Side-chain swaps in an antibody designed against a Clostridium CheY-domain protein

The starting design was an antibody Fv, modelled with its heavy chain (HC) and light chain (LC) lying across a helix and a neighbouring strand of a diverged CheY-domain-containing protein from Clostridium. Every structure and every change in binding described here was computed rather than measured.

Target sequence: MSALVIGGDKLGKIKDELERRGFNKIEHISGRKSRDRKIRISNKAERADMVLVLTDFINHGVVTNLKNNVSNPNVIFSKKAWAFIEKALDGFTNTQIDSYF

Starting design: VH: EVQLVESGGGLVQPGGSLRLSCAASGFTISPLFMNWVRQAPGKGLEWVGEILDKSKYYTTHYAESVKGRFTISRDDSKNSLYLQMNSLKTEDTAVYYCARLGNWVDGNHPELRNLAPWGQGTTVTVSS VL: DIVMTQTPLSLSVTPGQPASISCKSSQSLDYENTMIYLNWVLQKPGQSPQRLIYEVSNRSSGVPDRFSGSGSGTDFTLKISRVEAEDVGVYYCMQVSYGPTFGQGTKLEIK

Structure prediction before any mutation:
């Protein structure tokens, strides 16, 4: 499975947790800058199995672009705190049940 | 042998419709994103559109020049890709290829990363 | 949309000599923790296109090691260390980091 993480300065624990959950292709974009970055982000977001958006300190225009222009149903908005991230990932994993374990 | 074979090209009048087919053999298209690319006589390659796989709900994207007129579909059980072309214009005259172009989600699977077939093409001529 | 601009559009090369083709994107294809998905495609006379290079610098299966790709940001290069007669055709760069777009093509001919 593929994951695109948008927001935050670096992946940190998120990378290891995504790998543990079966994501073998992970990309990260800070999501803070540039008028043209919005278009590039939405195109990548369309193709990922999951998009995790960390809403803390992310450009408002990026969030609006994703909500309005990305048809991928697996765009998940979460706060940066680990408890929120973990709940968001549990919610996705439950809707995508496989025989991982 | 990995192969893509397009069919359904021909001569059609402006405003007409045509449906192209692409049959894959030697590999399975079901986990792949598939593309249509065209080449007008004496011109370069132009991306027409794509269709994503079942896990992406068969989402389609189109070049602005064909949006609203062309529809891409697939039948994974027949290992086939289709292009429905409506409201055809003379500028749609081209050789049409089906292809796997690859993308950022291909992952680290060597088999998938080396799989970049193009068909032989089928010619569409839109002329009065 | 990301516009890909190739230079030169036509190239005439003596067999055994090197060739170099430039491809420039209208926007950076580099971003932080992402890969660059820039490909090179060859269309030989009377044939369908075939991929030569993927992800900037990786040769597709069966592509000779005289072909090499490099670049970052907006600037990418395909090099052929020693051009052979079978290398004639039109070379396209294309990006698939985002929705696919092609360069205009570079026609390589043998002198």
């Amino acid at each position: 499975m593929s994951a695109l993480v948008i927001g935050g300065d670096k992946l940190g624990k998120i990378k290891d947790e995504l790998e543990r959950r079966g994501f073998n292709k992970i990309e990260h974009i800070s999501g803070r800058k540039s008028r043209d970055r919005k278009i590039r982000i939405s195109n990548k977001a369309e193709r990922a199995d999951m998009v995790l958006v960390l809403t803390d300190f992310i450009n408002h225009g990026v969030v609006t672009n994703l909500k309005n222009n990305v048809s991928n149903p697996n765009v998940i908005f979460s706060k940066k705190a680990w408890a929120f991230i973990e709940k968001a990932l549990d919610g996705f994993t439950n809707t995508q049940i496989d025989s991982y374990f | 042998e990995v192969q893509l074979v397009e069919s359904g090209g021909g001569l059609v009048q402006p405003g007409g419709s045509l449906r192209l087919s692409c049959a894959a053999s030697g590999f399975t298209i079901s986990p792949l994103f598939m593309n249509w690319v065209r080449q007008a006589p004496g011109k370069g390659l132009e991306w027409v559109g794509e269709i994503l796989d079942k896990s992406k709900y068969y989402t389609t994207h189109y070049a602005e020049s064909v949006k609203g007129r062309f529809t891409i579909s697939r039948d994974d059980s027949k290992n086939s890709l289709y292009l429905q072309m409506n409201s055809l214009k003379t500028e749609d005259t081209a050789v049409y290829y089906c292809a796997r172009l690859g993308n950022w989600v291909d992952g680290n699977h060597p088999e998938l990363r080396n799989l970049a077939p193009w068909g032989q093409g089928t010619t569409v001529t839109v002329s009065s | 949309d990301i516009v890909m601009t190739q230079t030169p559009l036509s190239l005439s090369v003596t067999p055994g000599q090197p060739a170099s083709i430039s491809c420039k994107s209208s926007q950076s294809l580099d971003y932080e923790n992402t890969m660059i998905y820039l490909n090179w495609v060859l269309q030989k006379p009377g044939q369908s296109p075939q991929r030569l290079i993927y992800e900037v610098s990786n040769r597709s299966s069966g592509v000779p090691d005289r072909f090499s790709g490099s670049g970052s940001g907006t600037d990418f290069t395909l090099k052929i260390s020693r051009v052979e007669a079978e290398d004639v055709g039109v070379y396209y760069c294309m990006q698939v980091s985002y929705g696919p777009t092609f360069g205009q093509g570079t026609k390589l001919e043998i002198k």

Numbering runs sequentially along each chain and follows no antibody scheme. Binder residues carry HC or LC, and all others belong to the target.

The HC gathered around R47 at the end of the target helix. HC E50 formed a salt bridge with it, while HC F33, HC K56 and HC W104 lay against it, and HC K56 also paired with D49. The LC covered R40, N43 and K44 on the helix, and its CDR-L1 loop followed the strand from K25 to I29. Each variant was built on the best design so far, called the template.

The first variant combined HC Y57R in CDR-H2 with HC D106S in CDR-H3. Relative to the template, the pair made the predicted interaction stronger. The arginine rested on P73 as the tyrosine had, and the serine grazed D49, where the aspartate had held no steady contact. The pose shifted, adding a salt bridge from LC E32 to R37 and a backbone hydrogen bond from LC N33 to H28, while HC W104 lost some packing. Removing a negative charge near D49 may have eased repulsion, though this variant could not separate the swaps. Both were carried forward.

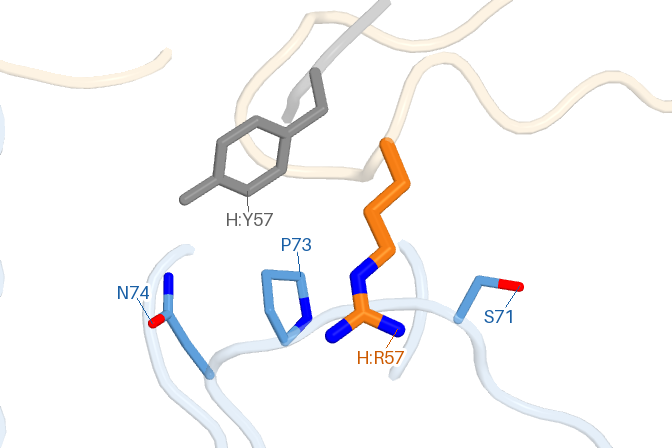
HC Y57R near target S71, P73 and N74, with the old side chain in gray, the new one in orange and target residues in blue. Here and below, any dashes link polar atoms that lie close in one sampled model; the text counts only contacts that most of the models share.

Next came HC S55N in CDR-H2, and its predicted binding was equivalent to the template's. The serine had only brushed N72 and P73, whereas the asparagine hydrogen-bonded to target Y100. Elsewhere, LC Y31 lost its hydrogen bond to R37, perhaps cancelling the gain. The template kept its serine.

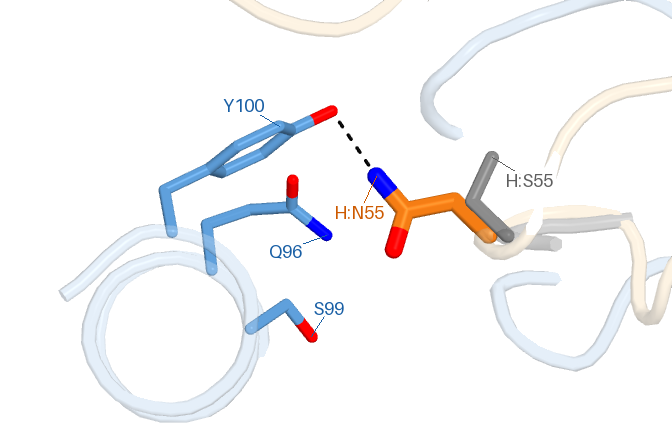
HC S55N with target Q96, S99 and Y100.

Under LC Y31D in CDR-L1, predicted binding was far worse. The tyrosine had lain against I29, R37 and R40 and hydrogen-bonded to R37, but with aspartate the binder could not be placed reliably. A short, charged side chain probably could not replace a broad ring between strand and helix, even with arginines nearby. The swap was dropped.

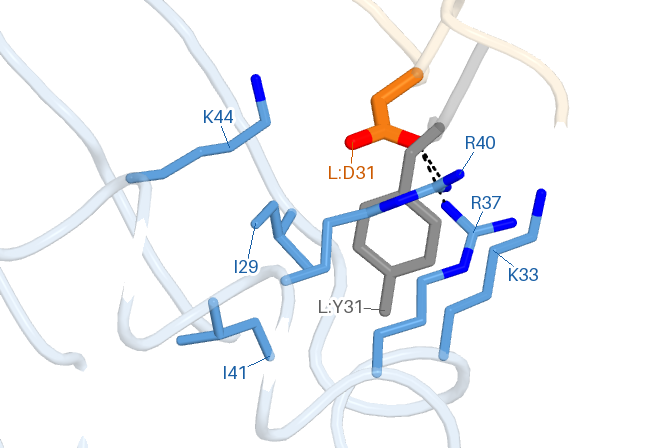
LC Y31D among target I29, R37, R40, I41 and K44.

The binder with LC V96E in CDR-L3 was predicted to outbind the template. Valine and glutamate alike made only glancing contact with R47, so direct contacts do not explain the gain. Longer-range attraction to the arginine may have helped, as may a new hydrogen bond from the HC G107 backbone to D49. This variant became the template.

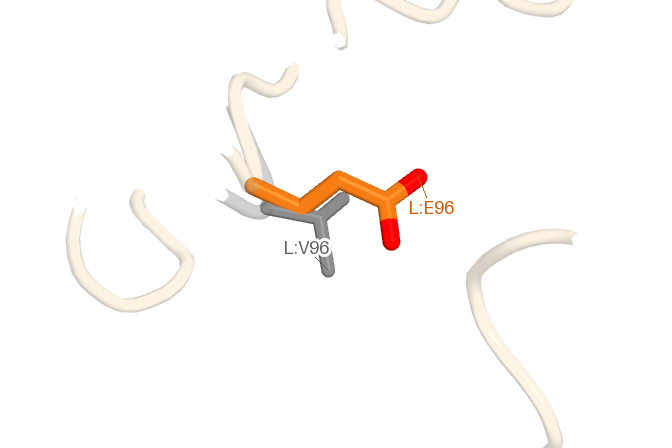
LC V96E, with no target residue close enough to be drawn.

When LC S97E and LC Y98F were introduced further along that loop, modelled binding improved. The serine had merely skimmed N43. The glutamate formed salt bridges with R40 and K44, and its backbone hydrogen-bonded to N43. The phenylalanine kept the tyrosine's packing against R40 but not against N43. An acid between two basic residues a helical turn apart is a plausible source of the gain, although neither swap was tested alone. Both joined the template.

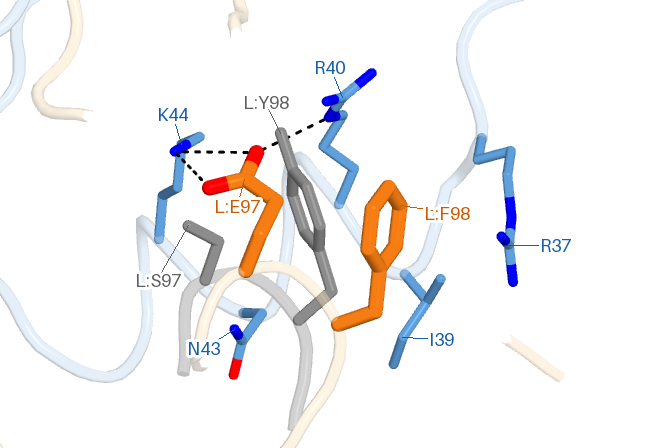
LC S97E and LC Y98F beside target R40, N43 and K44.

Relative to this template, HC E50T in CDR-H2 together with LC L29V in CDR-L1 made the predicted interaction far weaker. The glutamate had been paired with R47, while the leucine had only slight contact with R40. No dependable pose emerged for the variant. Threonine is short and neutral, so losing the salt bridge is the likelier cause, but the leucine may also have supported its loop. Neither swap was kept.

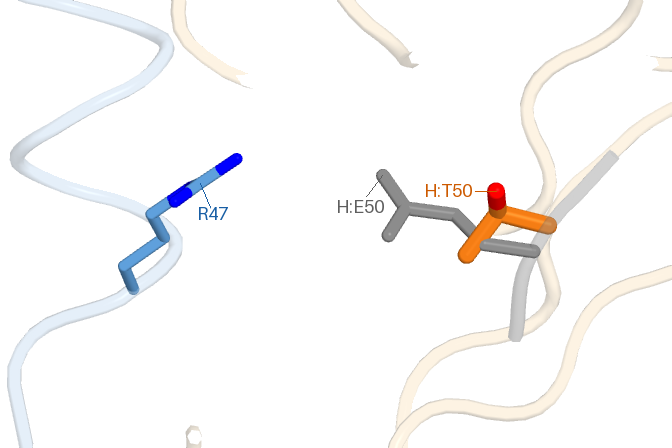
HC E50T and target R47.

HC W104Q in CDR-H3 plus LC T34A in CDR-L1, set against the template, gave much weaker predicted binding. The tryptophan's packing against K25 and R47 gave way to a hydrogen bond from glutamine to the R47 backbone. The alanine still touched K44, but lacked the threonine's hydrogen bond to it and its contact with E27. Both side chains shrank, and new contacts elsewhere apparently did not compensate. The template stood.

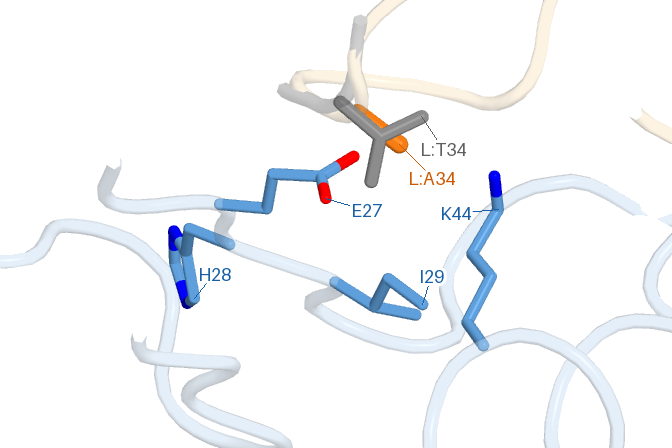
LC T34A with target E27, H28, I29 and K44.

Under LC M35T in CDR-L1 and LC E97D in CDR-L3, computed binding was far worse. The threonine kept the methionine's backbone hydrogen bond to E27 and added bonds to E27 and K44. The aspartate held on to N43 and K44 but lost R40, and several HC contacts rearranged. Being one carbon shorter than glutamate, it may have been unable to span both basic residues, though the threonine could share the blame. Both were discarded.

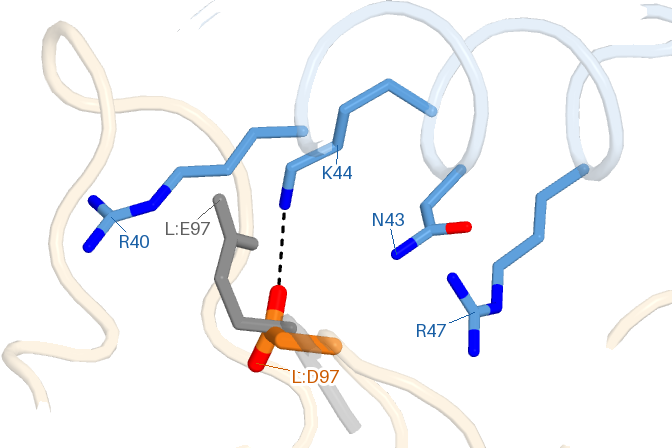
LC E97D with target R40, N43, K44 and R47.

The binder with LC Y31L and LC E32G in CDR-L1 was predicted to underperform the template by a wide margin. The leucine met R37, R40 and K44 but gave up the tyrosine's contacts with I29 and I41. The glycine made no lasting contact, where the glutamate had touched I29 and hydrogen-bonded to S30. The loop seemed to lose both nonpolar packing and a polar anchor, and the pair was set aside.

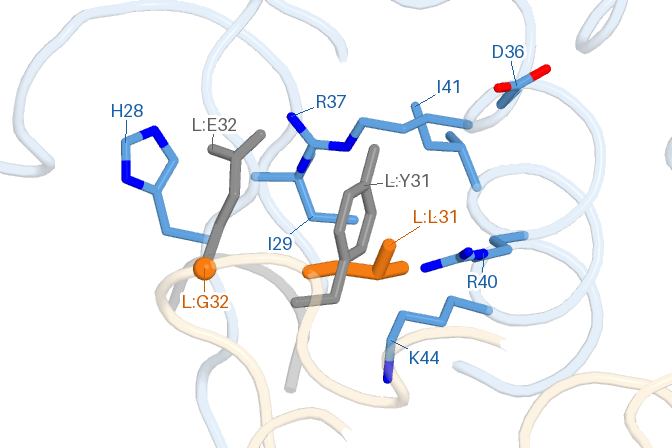
LC Y31L and LC E32G near target I29, R37, R40, I41 and K44.

When LC E32G was instead paired with its neighbour LC N33D, predicted binding weakened. The contacts with I29 and S30 again vanished, while the aspartate preserved the asparagine's packing and backbone hydrogen bond with H28. That points tentatively to the glycine, which may also have loosened the loop. The milder loss suggests that replacing LC Y31 had carried its own cost in the previous variant. The template was unchanged.

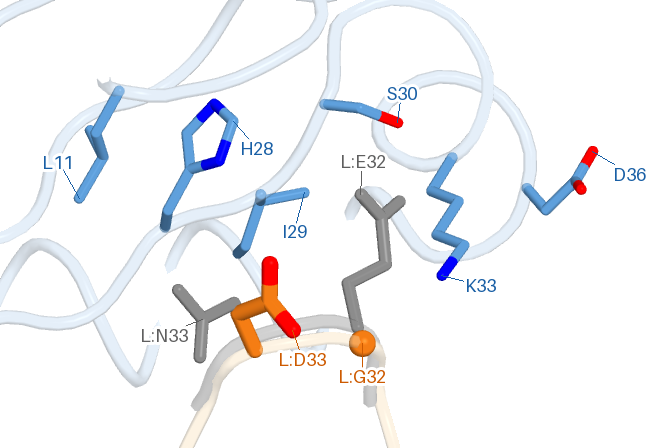
LC E32G and LC N33D near target H28, I29, S30 and K33.

Relative to the template, HC K56Y in CDR-H2 with LC F98W in CDR-L3 made the modelled interaction far weaker. The lysine had paired with D49 and lain along R47, A48 and N72, and the phenylalanine had rested on R40. The variant's pose was too uncertain to read contacts from. The lost positive charge or the added bulk at either site could have been responsible, and neither swap was retained.

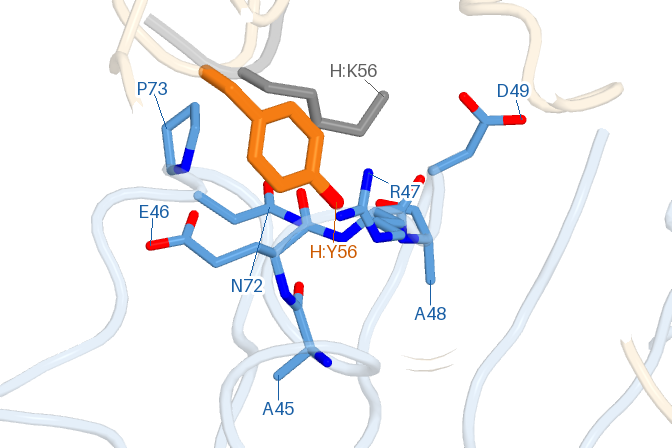
HC K56Y laid onto the earlier design's pose, with target R47, A48, D49 and N72.

LC F98I alone, compared with the template, came out about equivalent in predicted binding. The isoleucine kept the contact with R40 and also reached I39. Nearby, R40 traded a hydrogen bond with the LC D30 backbone for one with LC Q27. An aromatic ring seemed unnecessary here, but with no clear gain the phenylalanine stayed.

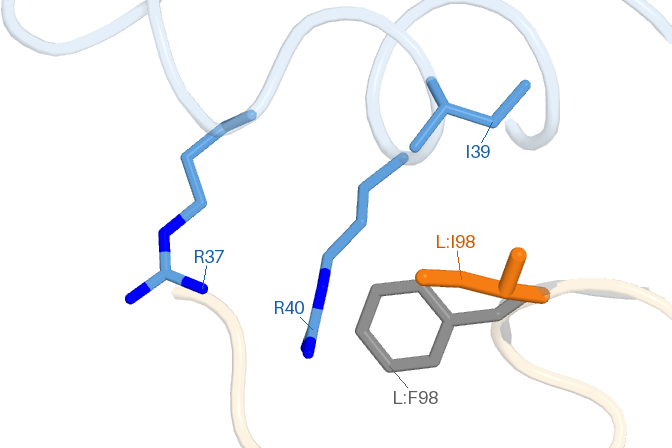
LC F98I beside target R37, I39 and R40.

Under HC G107L in CDR-H3 and LC E97Y in CDR-L3, expected binding was far worse. The glycine's backbone had bonded to D49, and the glutamate had bridged R40 and K44. The variant found no convincing position on the target. Tyrosine lacks the charge for those salt bridges, and leucine may have crowded or reshaped its loop, so either could explain the loss. Both were left out.

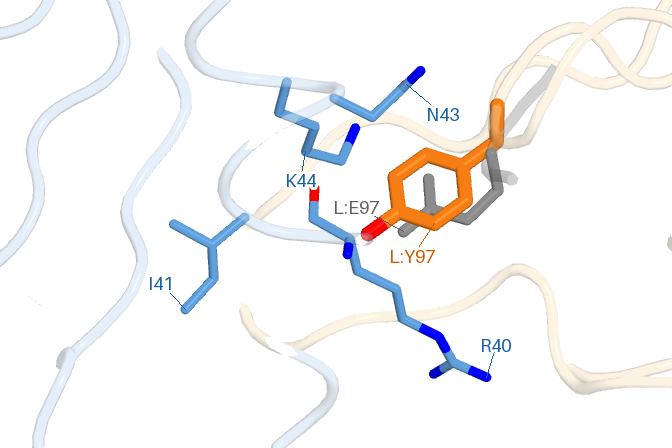
LC E97Y with target R40, I41, N43 and K44.

The binder with HC S106D, which restored the starting residue in CDR-H3, was predicted to fall far short of the template. The serine's light contact with D49 disappeared, as did the hydrogen bond from neighbouring HC G107 to D49. This swap isolated half of the first variant, and it supported the idea that an acid here is repelled by D49. The serine remained.

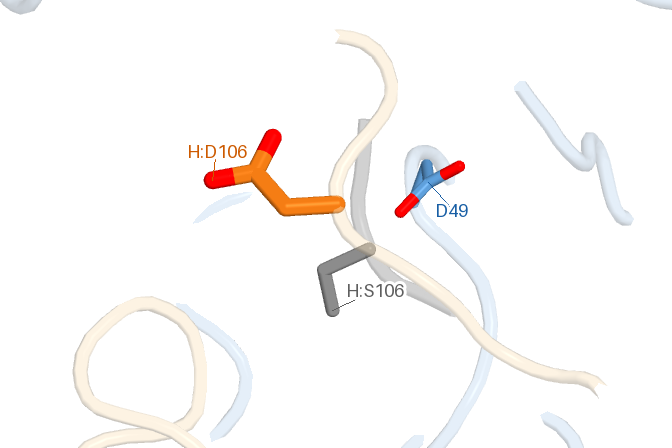
HC S106D and target D49.

When HC T59Y was introduced into CDR-H2, predicted binding stayed about the same. The threonine had hardly reached E46 and S71, whereas the larger tyrosine settled against E46. LC E96 gained a salt bridge with R47, and HC K56 lost contact with N72. The site seemed to accept a ring without rewarding it, and the swap was not adopted.

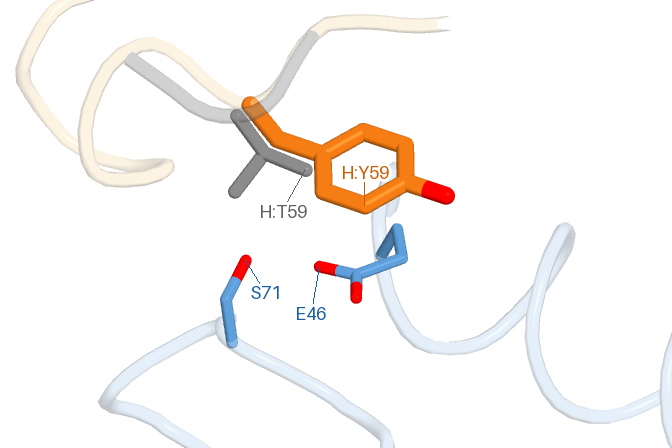
HC T59Y with target E46 and S71.

The best design overall was therefore the fifth variant, carrying HC Y57R, HC D106S, LC V96E, LC S97E and LC Y98F. Its predicted binding was far better than the start's, and its interface was modelled with confidence.

Final design: VH: EVQLVESGGGLVQPGGSLRLSCAASGFTISPLFMNWVRQAPGKGLEWVGEILDKSKRYTTHYAESVKGRFTISRDDSKNSLYLQMNSLKTEDTAVYYCARLGNWVSGNHPELRNLAPWGQGTTVTVSS VL: DIVMTQTPLSLSVTPGQPASISCKSSQSLDYENTMIYLNWVLQKPGQSPQRLIYEVSNRSSGVPDRFSGSGSGTDFTLKISRVEAEDVGVYYCMQEEFGPTFGQGTKLEIK

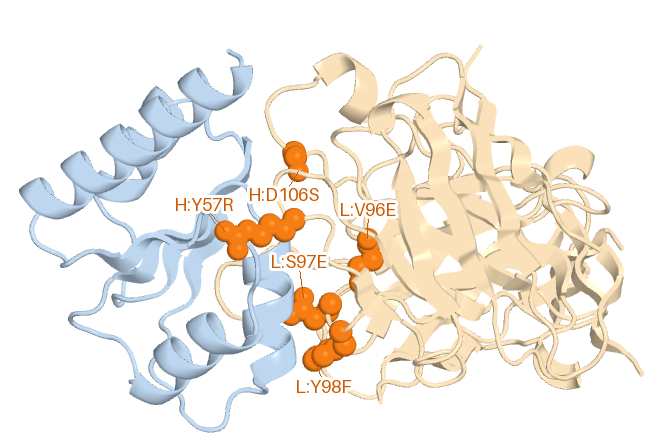
The whole final complex, with the target in pale blue, the binder in pale orange and the side chains that differ from the start as orange spheres.

The predictions favored a binder that answered this target's charges locally. Along the basic helix, that meant glutamates at HC 50 and LC 96 near R47, and another at LC 97, long enough to reach both R40 and K44. Around acidic D49, it meant lysine at HC 56, a neutral serine at HC 106 and glycine at HC 107. They also favored keeping large aromatics at LC 31 and HC 104 for packing, and hydrogen-bonding side chains at LC 32 and LC 34. Several of these preferences rest on paired swaps and are less certain for it.

HC 55, HC 59 and LC 98 each tolerated another side chain. The changes to avoid, by these predictions, were an aspartate at HC 106 or LC 31, and combinations that shortened or neutralized a salt-bridging residue or trimmed the side chains lying against the helix and strand.